Mutating a minibinder against a MerR family transcriptional regulator

The target was a MerR family transcriptional regulator from Pseudomonadota, possibly just one domain of it. The site was a largely helical, leucine-rich surface with some charged side chains and a short loop. All structures and effects described here came from computation, not from experiment.

Target sequence: MDHDGTAPIQGFVVEEQLELTLVELCQACHADEAFVVRWVWEGVLEPSGDTPQNWRFRGDALRRARMAWRLSRDLEIDSAGVALALDLLDELAALRARLERAGGDHGPAAR

Starting binder, 68 residues: SSSSSEESREEKKEIYREMIQVVRRFKSKIEKMKRENEGDEERVRRLNALIRLAEILLEEFREELAEV

Co-folded model of the target and the binder:
């Protein structure tokens, strides 16, 4: 053992945290790496890491990538257009979450 | 006073109005991009697709608002 490292943190492995590499993300959403790289450049996706080899995609990144791919394919728009569309969808998702909280109970019909 | 049901309905209406405004602002941004790209027919065609999306969303949200 040539590595001088601190002991690893015992008893805590975050395997259920969905962390995807670039290759894994592309496979999961059936997108070419070139599209994903452009999406990172446009701010559609914000992975950690400095180089594509070190990128790690977490949280909502898979859902965003699948949506970005659908928008690119179905509407034939470039990455700047995809970024604008995803900004729209982000704003709408926040408002829909507020809507569900406001109307979580269906009035008399839901009783 | 005890108008929690009416307050919830009014809150939903306000949220739908906000959703409509968000889509309208998006559509306005795309229309500006069209004017800036007037000579690029392929890009204008793609921007028109985004305008059609926005129009569909506006119709959807206006119908949902009317049902509240």
């Amino acid at each position: 053992m040539d590595h001088d490292g601190t002991a690893p943190i015992q008893g805590f492995v975050v395997e259920e945290q969905l962390e995807l590499t670039l290759v894994e993300l592309c496979q999961a959403c059936h997108a070419d790496e070139a599209f994903v790289v452009r999406w990172v450049w446009e701010g559609v996706l914000e992975p950690s890491g400095d180089t594509p080899q070190n990128w790690r995609f977490r949280g909502d990144a898979l859902r965003r990538a699948r949506m970005a791919w659908r928008l690119s394919r179905d509407l034939e728009i470039d990455s700047a257009g995809v970024a604008l569309a995803l900004d729209l969808l982000d704003e709408l998702a926040a408002l829909r979450a507020r809507l569900e909280r406001a109307g979580g109970d269906h009035g008399p019909a839901a009783r | 006073s005890s108008s929690s049901s009416e307050e919830s309905r009014e809150e939903k209406k306000e949220i739908y109005r906000e959703m409509i405004q968000v889509v309208r602002r998006f559509k306005s941004k795309i229309e500006k991009m069209k004017r800036e790209n007037e000579g690029d027919e392929e890009r204008v065609r793609r921007l028109n697709a985004l305008i059609r999306l926005a129009e569909i969303l506006l119709e959807e949200f206006r119908e949902e608002l009317a049902e509240v």

The binder's first helix lay along the target from Leu84 to Gly103, with binder Ile15, Met19 and Phe26 against its leucines. The second helix reached the target's Glu76 and Ile77, in the loop. Each step was made from the best design so far and compared with it.

Step 1 introduced Ser4Leu, Lys12Met and Glu14Gln, and the predicted interface was about as stable as before. Leu4, in the binder's opening loop, picked up target Gly103. Met12 kept the lysine's packing on target Leu99 and Ala102 but let go of Gly103, and position 14 had no steady contact either way. The gain and loss may have canceled, and the mutations were not kept.

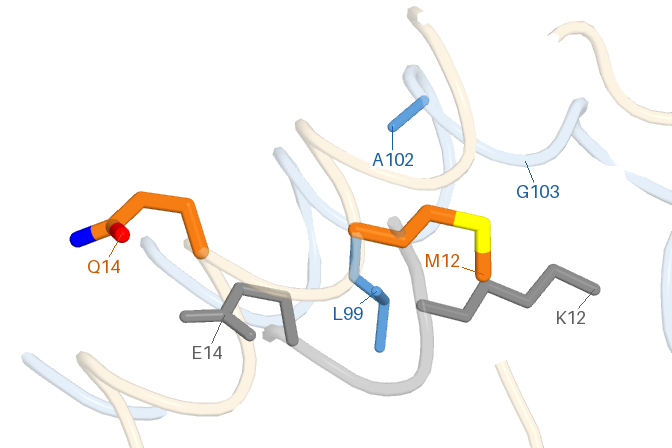
Lys12Met and Glu14Gln with target Leu99, Ala102 and Gly103, showing old side chains in gray, new ones in orange and target residues in blue. Dashes in these pictures mark polar contacts in a single prediction; some don't hold up in repeat predictions, and the text doesn't count them.

In step 2, swapping in Lys12Gly, Phe26Met and Ile30Val left a weaker predicted binder, which was dropped. The variant could not be placed reliably, so its contacts were unknown. Lys12 had covered target Leu99, Ala102 and Gly103, Phe26 had covered Leu84, Ala85 and Leu88, and Ile30 had touched Leu84. Trimming both ends of that contact strip, with a helix-weakening glycine, was a possible cause.

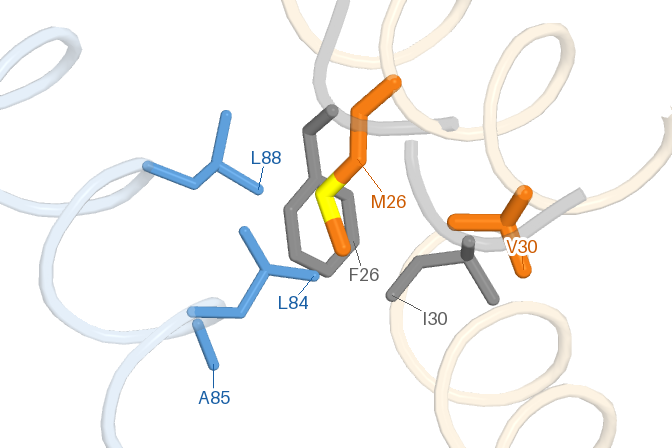
Phe26Met and Ile30Val with target Leu84, Ala85 and Leu88.

For Ser4Tyr and Ser8Thr in step 3, the computed binding verdict was neutral. Tyr4 found no steady partner, and Thr8 only grazed target Ala102, whose backbone had hydrogen bonded to the serine. Elsewhere, binder Arg46 gained a salt bridge to target Glu76, while binder Met19 left target Arg96. Neither mutation was retained.

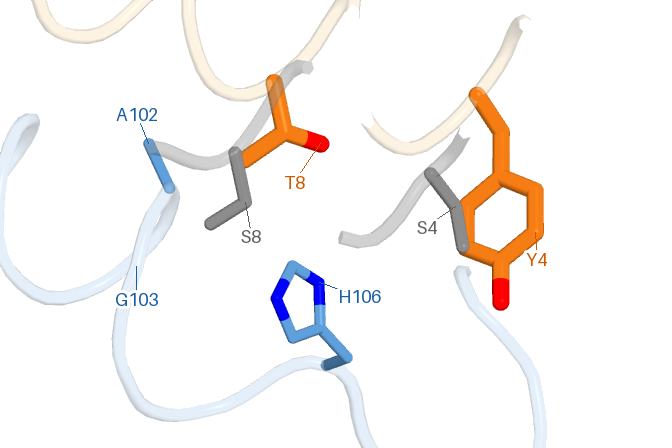
Ser8Thr and Ser4Tyr with target Ala102, Gly103 and His106.

After Val22Ala and Leu65Lys in step 4, the modelled interface was more stable, and this became the best design so far. Val22, midway along the first helix, had packed on target Glu91 and Leu92, whereas alanine touched only Glu91. Position 65 had no steady contact before or after, and binder Met33 slipped off target Leu84. The contacts did not explain the gain, though alanine does suit a helix better than valine.

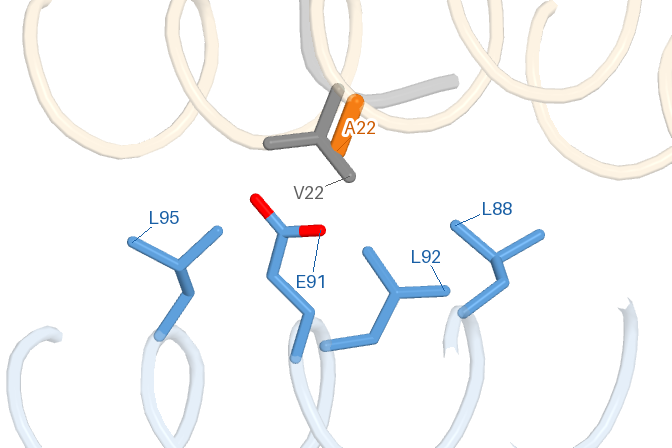
Val22Ala with target Leu88, Glu91, Leu92 and Leu95.

Step 5 swapped in Ile15Trp and Ile30Tyr, giving a much weaker predicted binder with no dependable docking arrangement. Ile15 had fitted among target Leu95, Arg98 and Leu99, and Ile30 against Leu84. Large rings may have been too bulky for one or both places, and both isoleucines were restored.

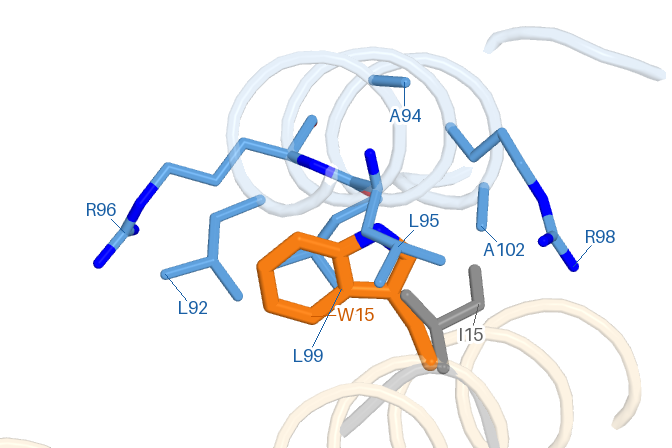
Ile15Trp, with the variant laid onto the earlier design's pose, near target Leu95, Arg98 and Leu99.

With Arg45Glu and Arg46Lys in step 6, the predicted verdict was neutral. Glu45 gave up the arginine's salt bridge to target Glu76. Lys46 packed on target Leu75 and Glu76, where arginine had packed on Glu76 and Ile77 and hydrogen bonded to the Glu76 backbone. Binder Arg43 also lost its bridge to target Asp78, and binder Glu42 came near the like-charged Glu76. These changes cost surprisingly little, perhaps because exposed charge pairs compete with water. The pair was set aside.

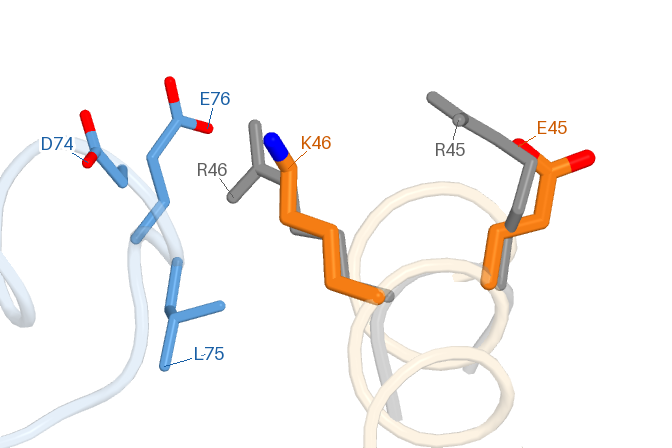
Arg46Lys and Arg45Glu, with the old binder laid onto the new pose, near target Asp74, Leu75 and Glu76.

Step 7 combined Ser4Tyr, Lys12Met and Leu47Tyr, and the interface was predicted to be roughly as stable as before. Tyr4 made no lasting contact, and Met12 covered the same target residues as lysine. Tyr47 hydrogen bonded to target Asp78, where leucine had had no steady partner. Binder Arg46 bridged to target Glu76, but binder Glu42 approached that same acid, possibly offsetting the gains. The best design so far stood.

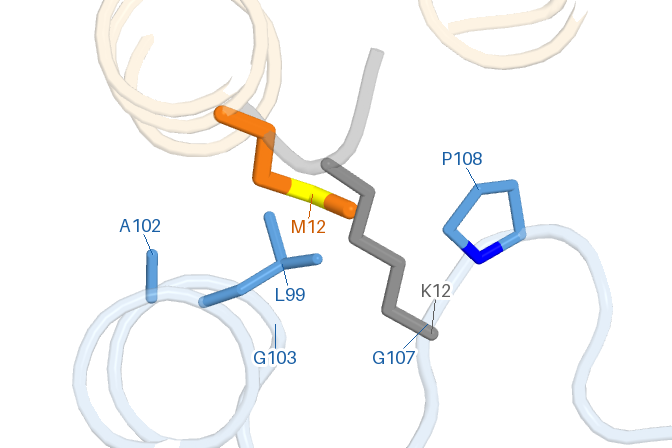
Lys12Met with target Leu99, Ala102 and Gly103.

Swapping in Ser3Gly, Met33Leu and Arg46Gly in step 8 made a stronger predicted binder, and all three were carried forward. Position 3 remained without a steady contact. Leu33 settled on target Ala80, which methionine had only brushed. Gly46 gave up the arginine's hydrogen bond and packing and merely skimmed the target loop, while binder Glu42 neared target Glu76. Better packing at 33 or less crowding at 46 could have outweighed these costs.

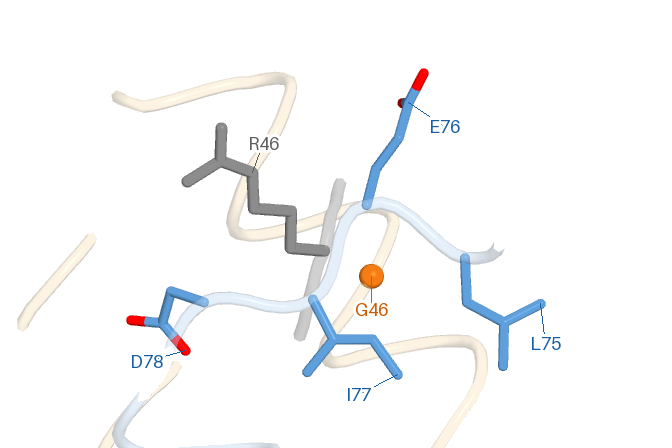
Arg46Gly with target Leu75, Glu76, Ile77 and Asp78.

The computed verdict on Phe26Leu and Glu64Thr in step 9 was unfavorable, so both were discarded. Leu26 still reached target Leu84 and Leu88 but not Ala85, and Thr64 lost the glutamate's salt bridge to target Arg96. Binder Ile30 and Leu33 also came off target Leu84 and Ala80, although binder Val23 gained Leu88. The smaller side chain at 26 may have unsettled this end of the helix, with the lost charge pair another suspect.

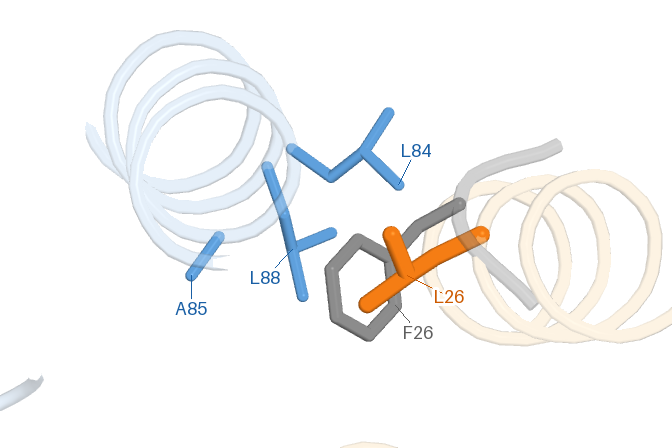
Phe26Leu with target Leu84, Ala85 and Leu88.

After Ile30Val and Gly46Arg in step 10, the predicted interface was less stable, and neither was kept. Val30 hardly reached target Leu84, on which isoleucine had packed. The returning Arg46 packed on target Leu75 and Glu76 and formed a salt bridge to the latter. That attractive-looking contact did not rescue the pair, but the loss could not be assigned to either mutation alone.

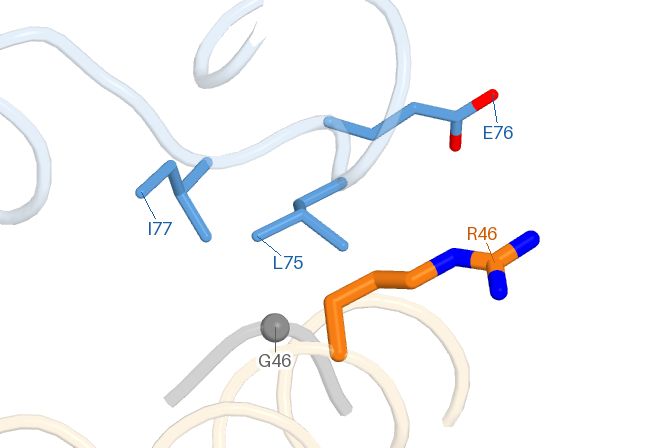
Gly46Arg with target Leu75, Glu76 and Ile77.

In step 11, Lys12His and Val23Tyr produced a weaker predicted binder and were rejected. His12 held only target Leu99, losing Ala102 and Gly103. Tyr23 gave up the valine's packing on target Leu92 for a glancing touch on Leu88. Binder Leu50 gained target Ala85, but the rigid rings seemed to fit this surface less well than the side chains they replaced.

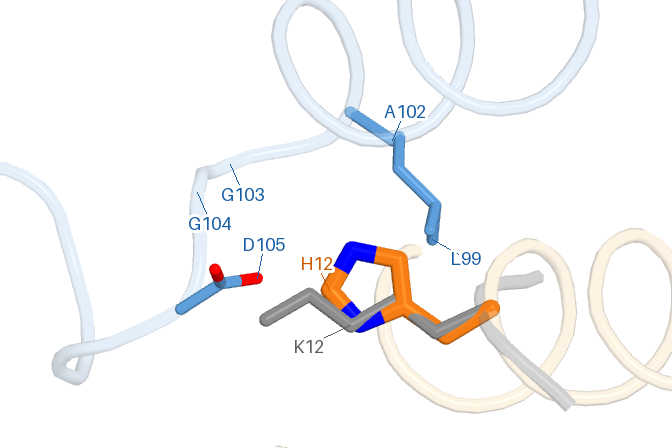
Lys12His with target Leu99, Ala102 and Gly103.

Step 12 tried Ala22Tyr and Lys29Tyr, and the modelled verdict was unfavorable. Tyr22 added target Leu88 to its Glu91 contact, and Tyr29 lay on Leu84 as lysine had. However, binder Glu18 left target Leu95, binder Arg25 lost its salt bridge to Glu91, and binder Ile30 left Leu84. The added bulk probably displaced these neighbors, and the tyrosines were abandoned.

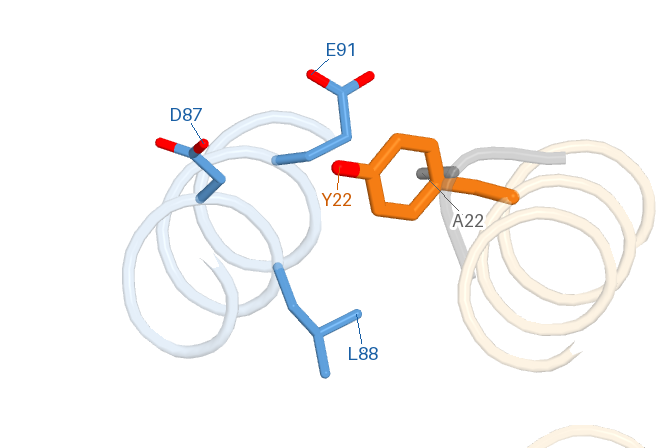
Ala22Tyr with target Asp87, Leu88 and Glu91.

Following Ile15Ala, Phe26Ile and Phe61Ile in step 13, the computed interface was far less stable, and no trustworthy pose emerged. Ile15 had rested on target Leu95, Arg98 and Leu99, Phe26 on the patch around Leu88, and Phe61, from the second helix, on Leu92. Shrinking all three likely removed too much nonpolar surface, and the variant went no further.

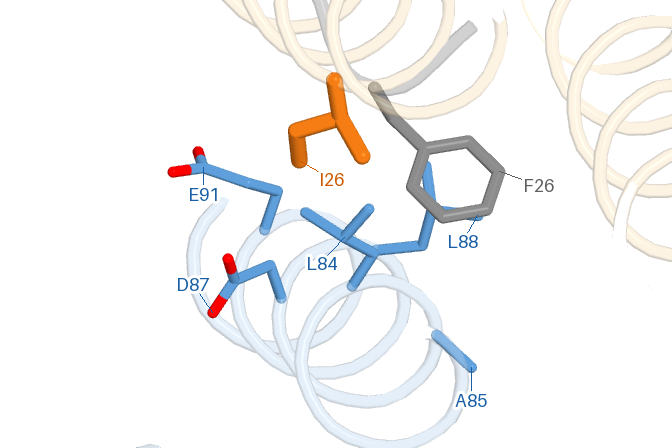
Phe26Ile with target Leu84, Ala85 and Leu88.

Swapping in Phe26Leu and Lys29Ile in step 14 left a much weaker predicted binder, also discarded. Ile29 touched target Leu84 just as lysine had, and Leu26 again missed Ala85. As in step 9, binder Ile30 and Leu33 lost their hold on the target. The repeated pattern pointed toward the shared Phe26Leu mutation, without isolating it.

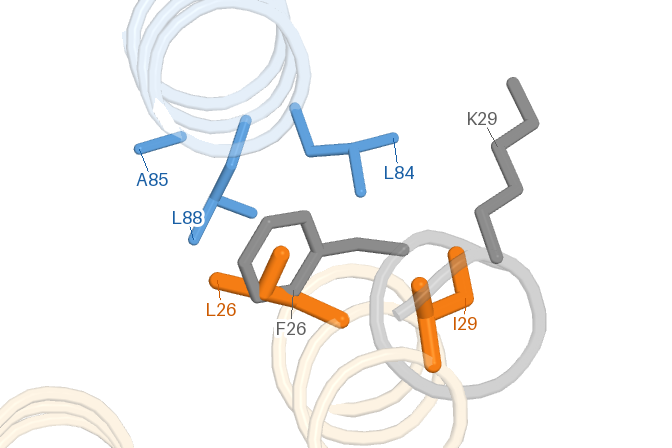
Phe26Leu and Lys29Ile with target Leu84, Ala85 and Leu88.

For Glu11Phe and Phe26Gln in step 15, the predicted verdict was strongly unfavorable. Phe11 packed on target Ala102 like the glutamate before it, while binder Ser8 lost its hydrogen bond there. Gln26 touched target Leu84 and Leu88 and hydrogen bonded to the Leu84 backbone, but lost Ala85. A polar amide was presumably a poor substitute for a ring among leucines, and neither mutation stayed.

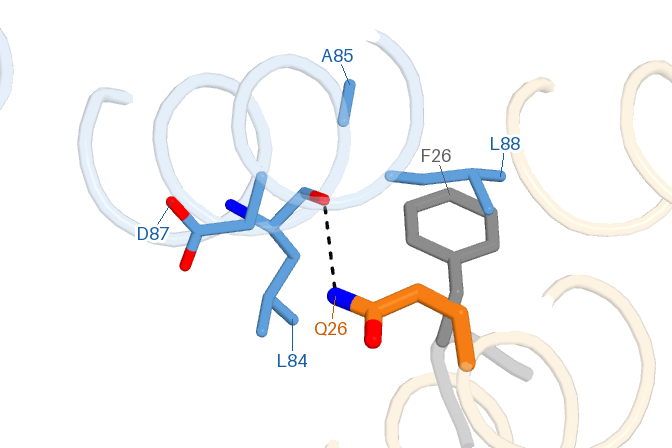
Phe26Gln with target Leu84, Ala85, Asp87 and Leu88.

With Tyr16Pro and Arg25Lys in step 16, the modelled interface became far less stable, and both were undone. Pro16 scarcely touched target Leu99, where tyrosine had packed, and Lys25 did not keep the arginine's salt bridge to target Glu91. Binder Glu11, Met19 and Leu33 lost contacts too. Proline cannot donate a backbone hydrogen bond, so a distorted helix could explain such scattered losses.

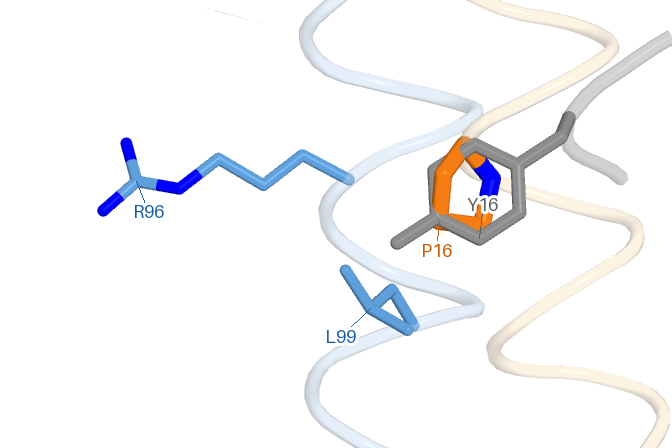
Tyr16Pro with target Arg96 and Leu99.

Step 17 swapped in Leu47Tyr and Ala49Asn, yielding a stronger predicted binder that became the best design so far. Leu47 had only grazed target Asp78, whereas tyrosine packed on it and hydrogen bonded to it. Asn49 hydrogen bonded to the backbone of target Leu75, where alanine had made no steady contact. Binder Glu42 also no longer sat close to target Glu76. Neutral polar groups appeared to suit this acidic edge. Tyr47 had also been in the neutral step 7, so Asn49 or the changed surroundings may have mattered.

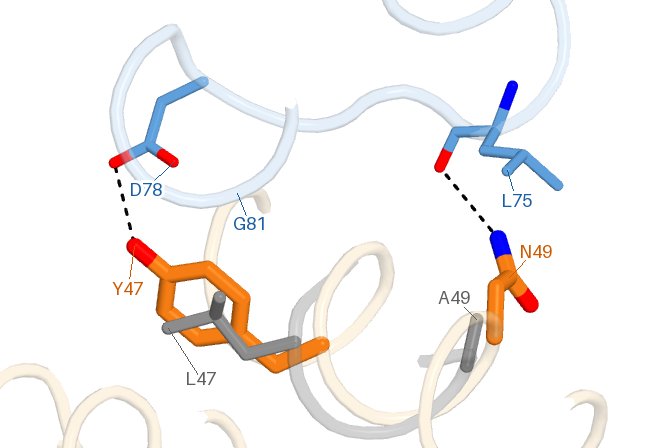
Leu47Tyr and Ala49Asn with target Leu75, Asp78 and Gly81.

The computed verdict on Ser4Tyr, Lys12Met and Ile30Ala in step 18 was favorable, and all three were kept. This time Tyr4 packed on target Gly103, where serine had had no steady contact. Met12 matched lysine's contacts with target Leu99 and Ala102 without bringing a charge, and Ala30 largely withdrew from Leu84. Tyr4 and Met12 had brought no clear gain in earlier combinations, so the credit was uncertain, but a large side chain at 30 was evidently dispensable here.

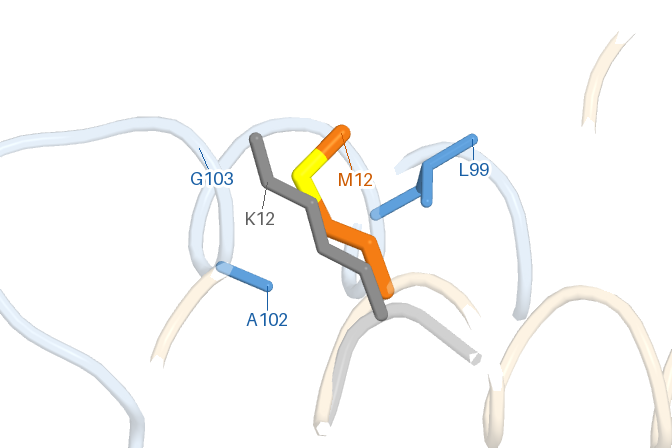
Lys12Met with target Leu99, Ala102 and Gly103.

After Phe26Leu and Leu50Asn in step 19, the predicted interface was far less stable, and the binder could not be positioned with confidence. Phe26 had been packing on target Leu84 and Leu88, and Leu50 on Ile77 and Gly81. Shrinking one and making the other polar probably weakened the hydrophobic hold of both helices, so the mutations were dropped.

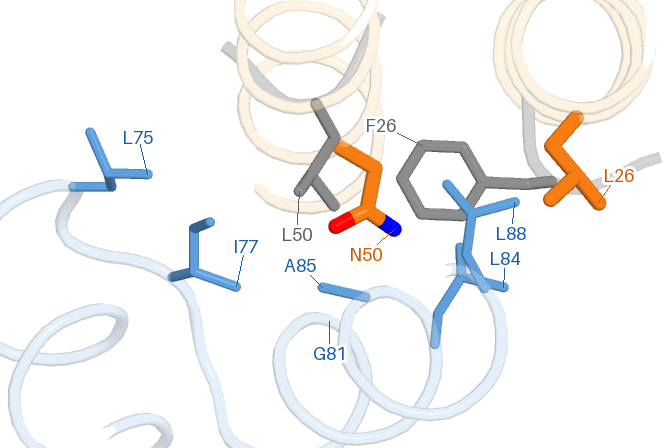
Leu50Asn and Phe26Leu with target Ile77, Gly81, Leu84 and Leu88.

The overall best was the design from step 18, predicted to bind far better than the start, with a confidently modelled interface. It carried Ser3Gly, Ser4Tyr, Lys12Met, Val22Ala, Ile30Ala, Met33Leu, Arg46Gly, Leu47Tyr, Ala49Asn and Leu65Lys.

Final sequence: SSGYSEESREEMKEIYREMIQAVRRFKSKAEKLKRENEGDEERVRGYNNLIRLAEILLEEFREEKAEV

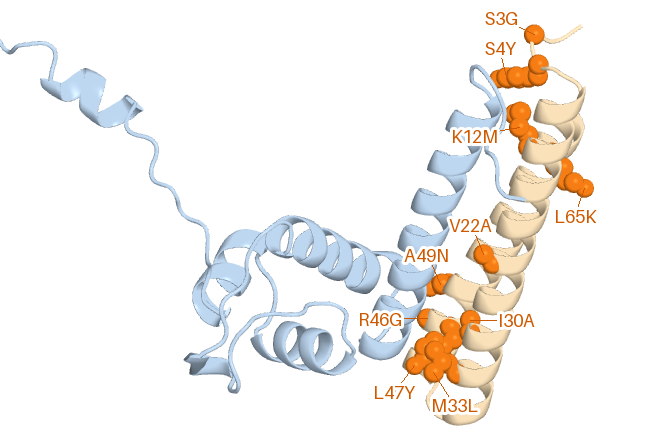
The whole final complex, with the target in pale blue, the binder in pale orange and side chains that differ from the start as orange spheres.

Mutations always came in groups, so single-position lessons remained inferences. The predictions favored a continuous, mostly nonpolar binder face over the target's leucines: Phe26 on Leu84 and Leu88, Met19 and Phe61 on Leu92, Ile15 on Leu95 and Leu99, and Met12 and Tyr16 on Leu99. Binder Leu33 and Leu50 extended it to target Ala80 and Ile77. Phe26 had the strongest case, since every variant replacing it fared worse. Small residues at binder positions 22, 30 and 46 accompanied gains.

Around that face, the favored design paired binder Glu18 with target Arg98, Arg25 with Glu91 and Glu64 with Arg96. At the target's acidic loop, hydrogen bonds from binder Tyr47 and Asn49 came with an improvement, while the salt bridges of Arg43 and Arg45 seemed more expendable. The predictions argued against large rings at binder positions 15, 22 and 23, proline within the first helix, and smaller or polar replacements for the main hydrophobic side chains, even when these offered a new hydrogen bond.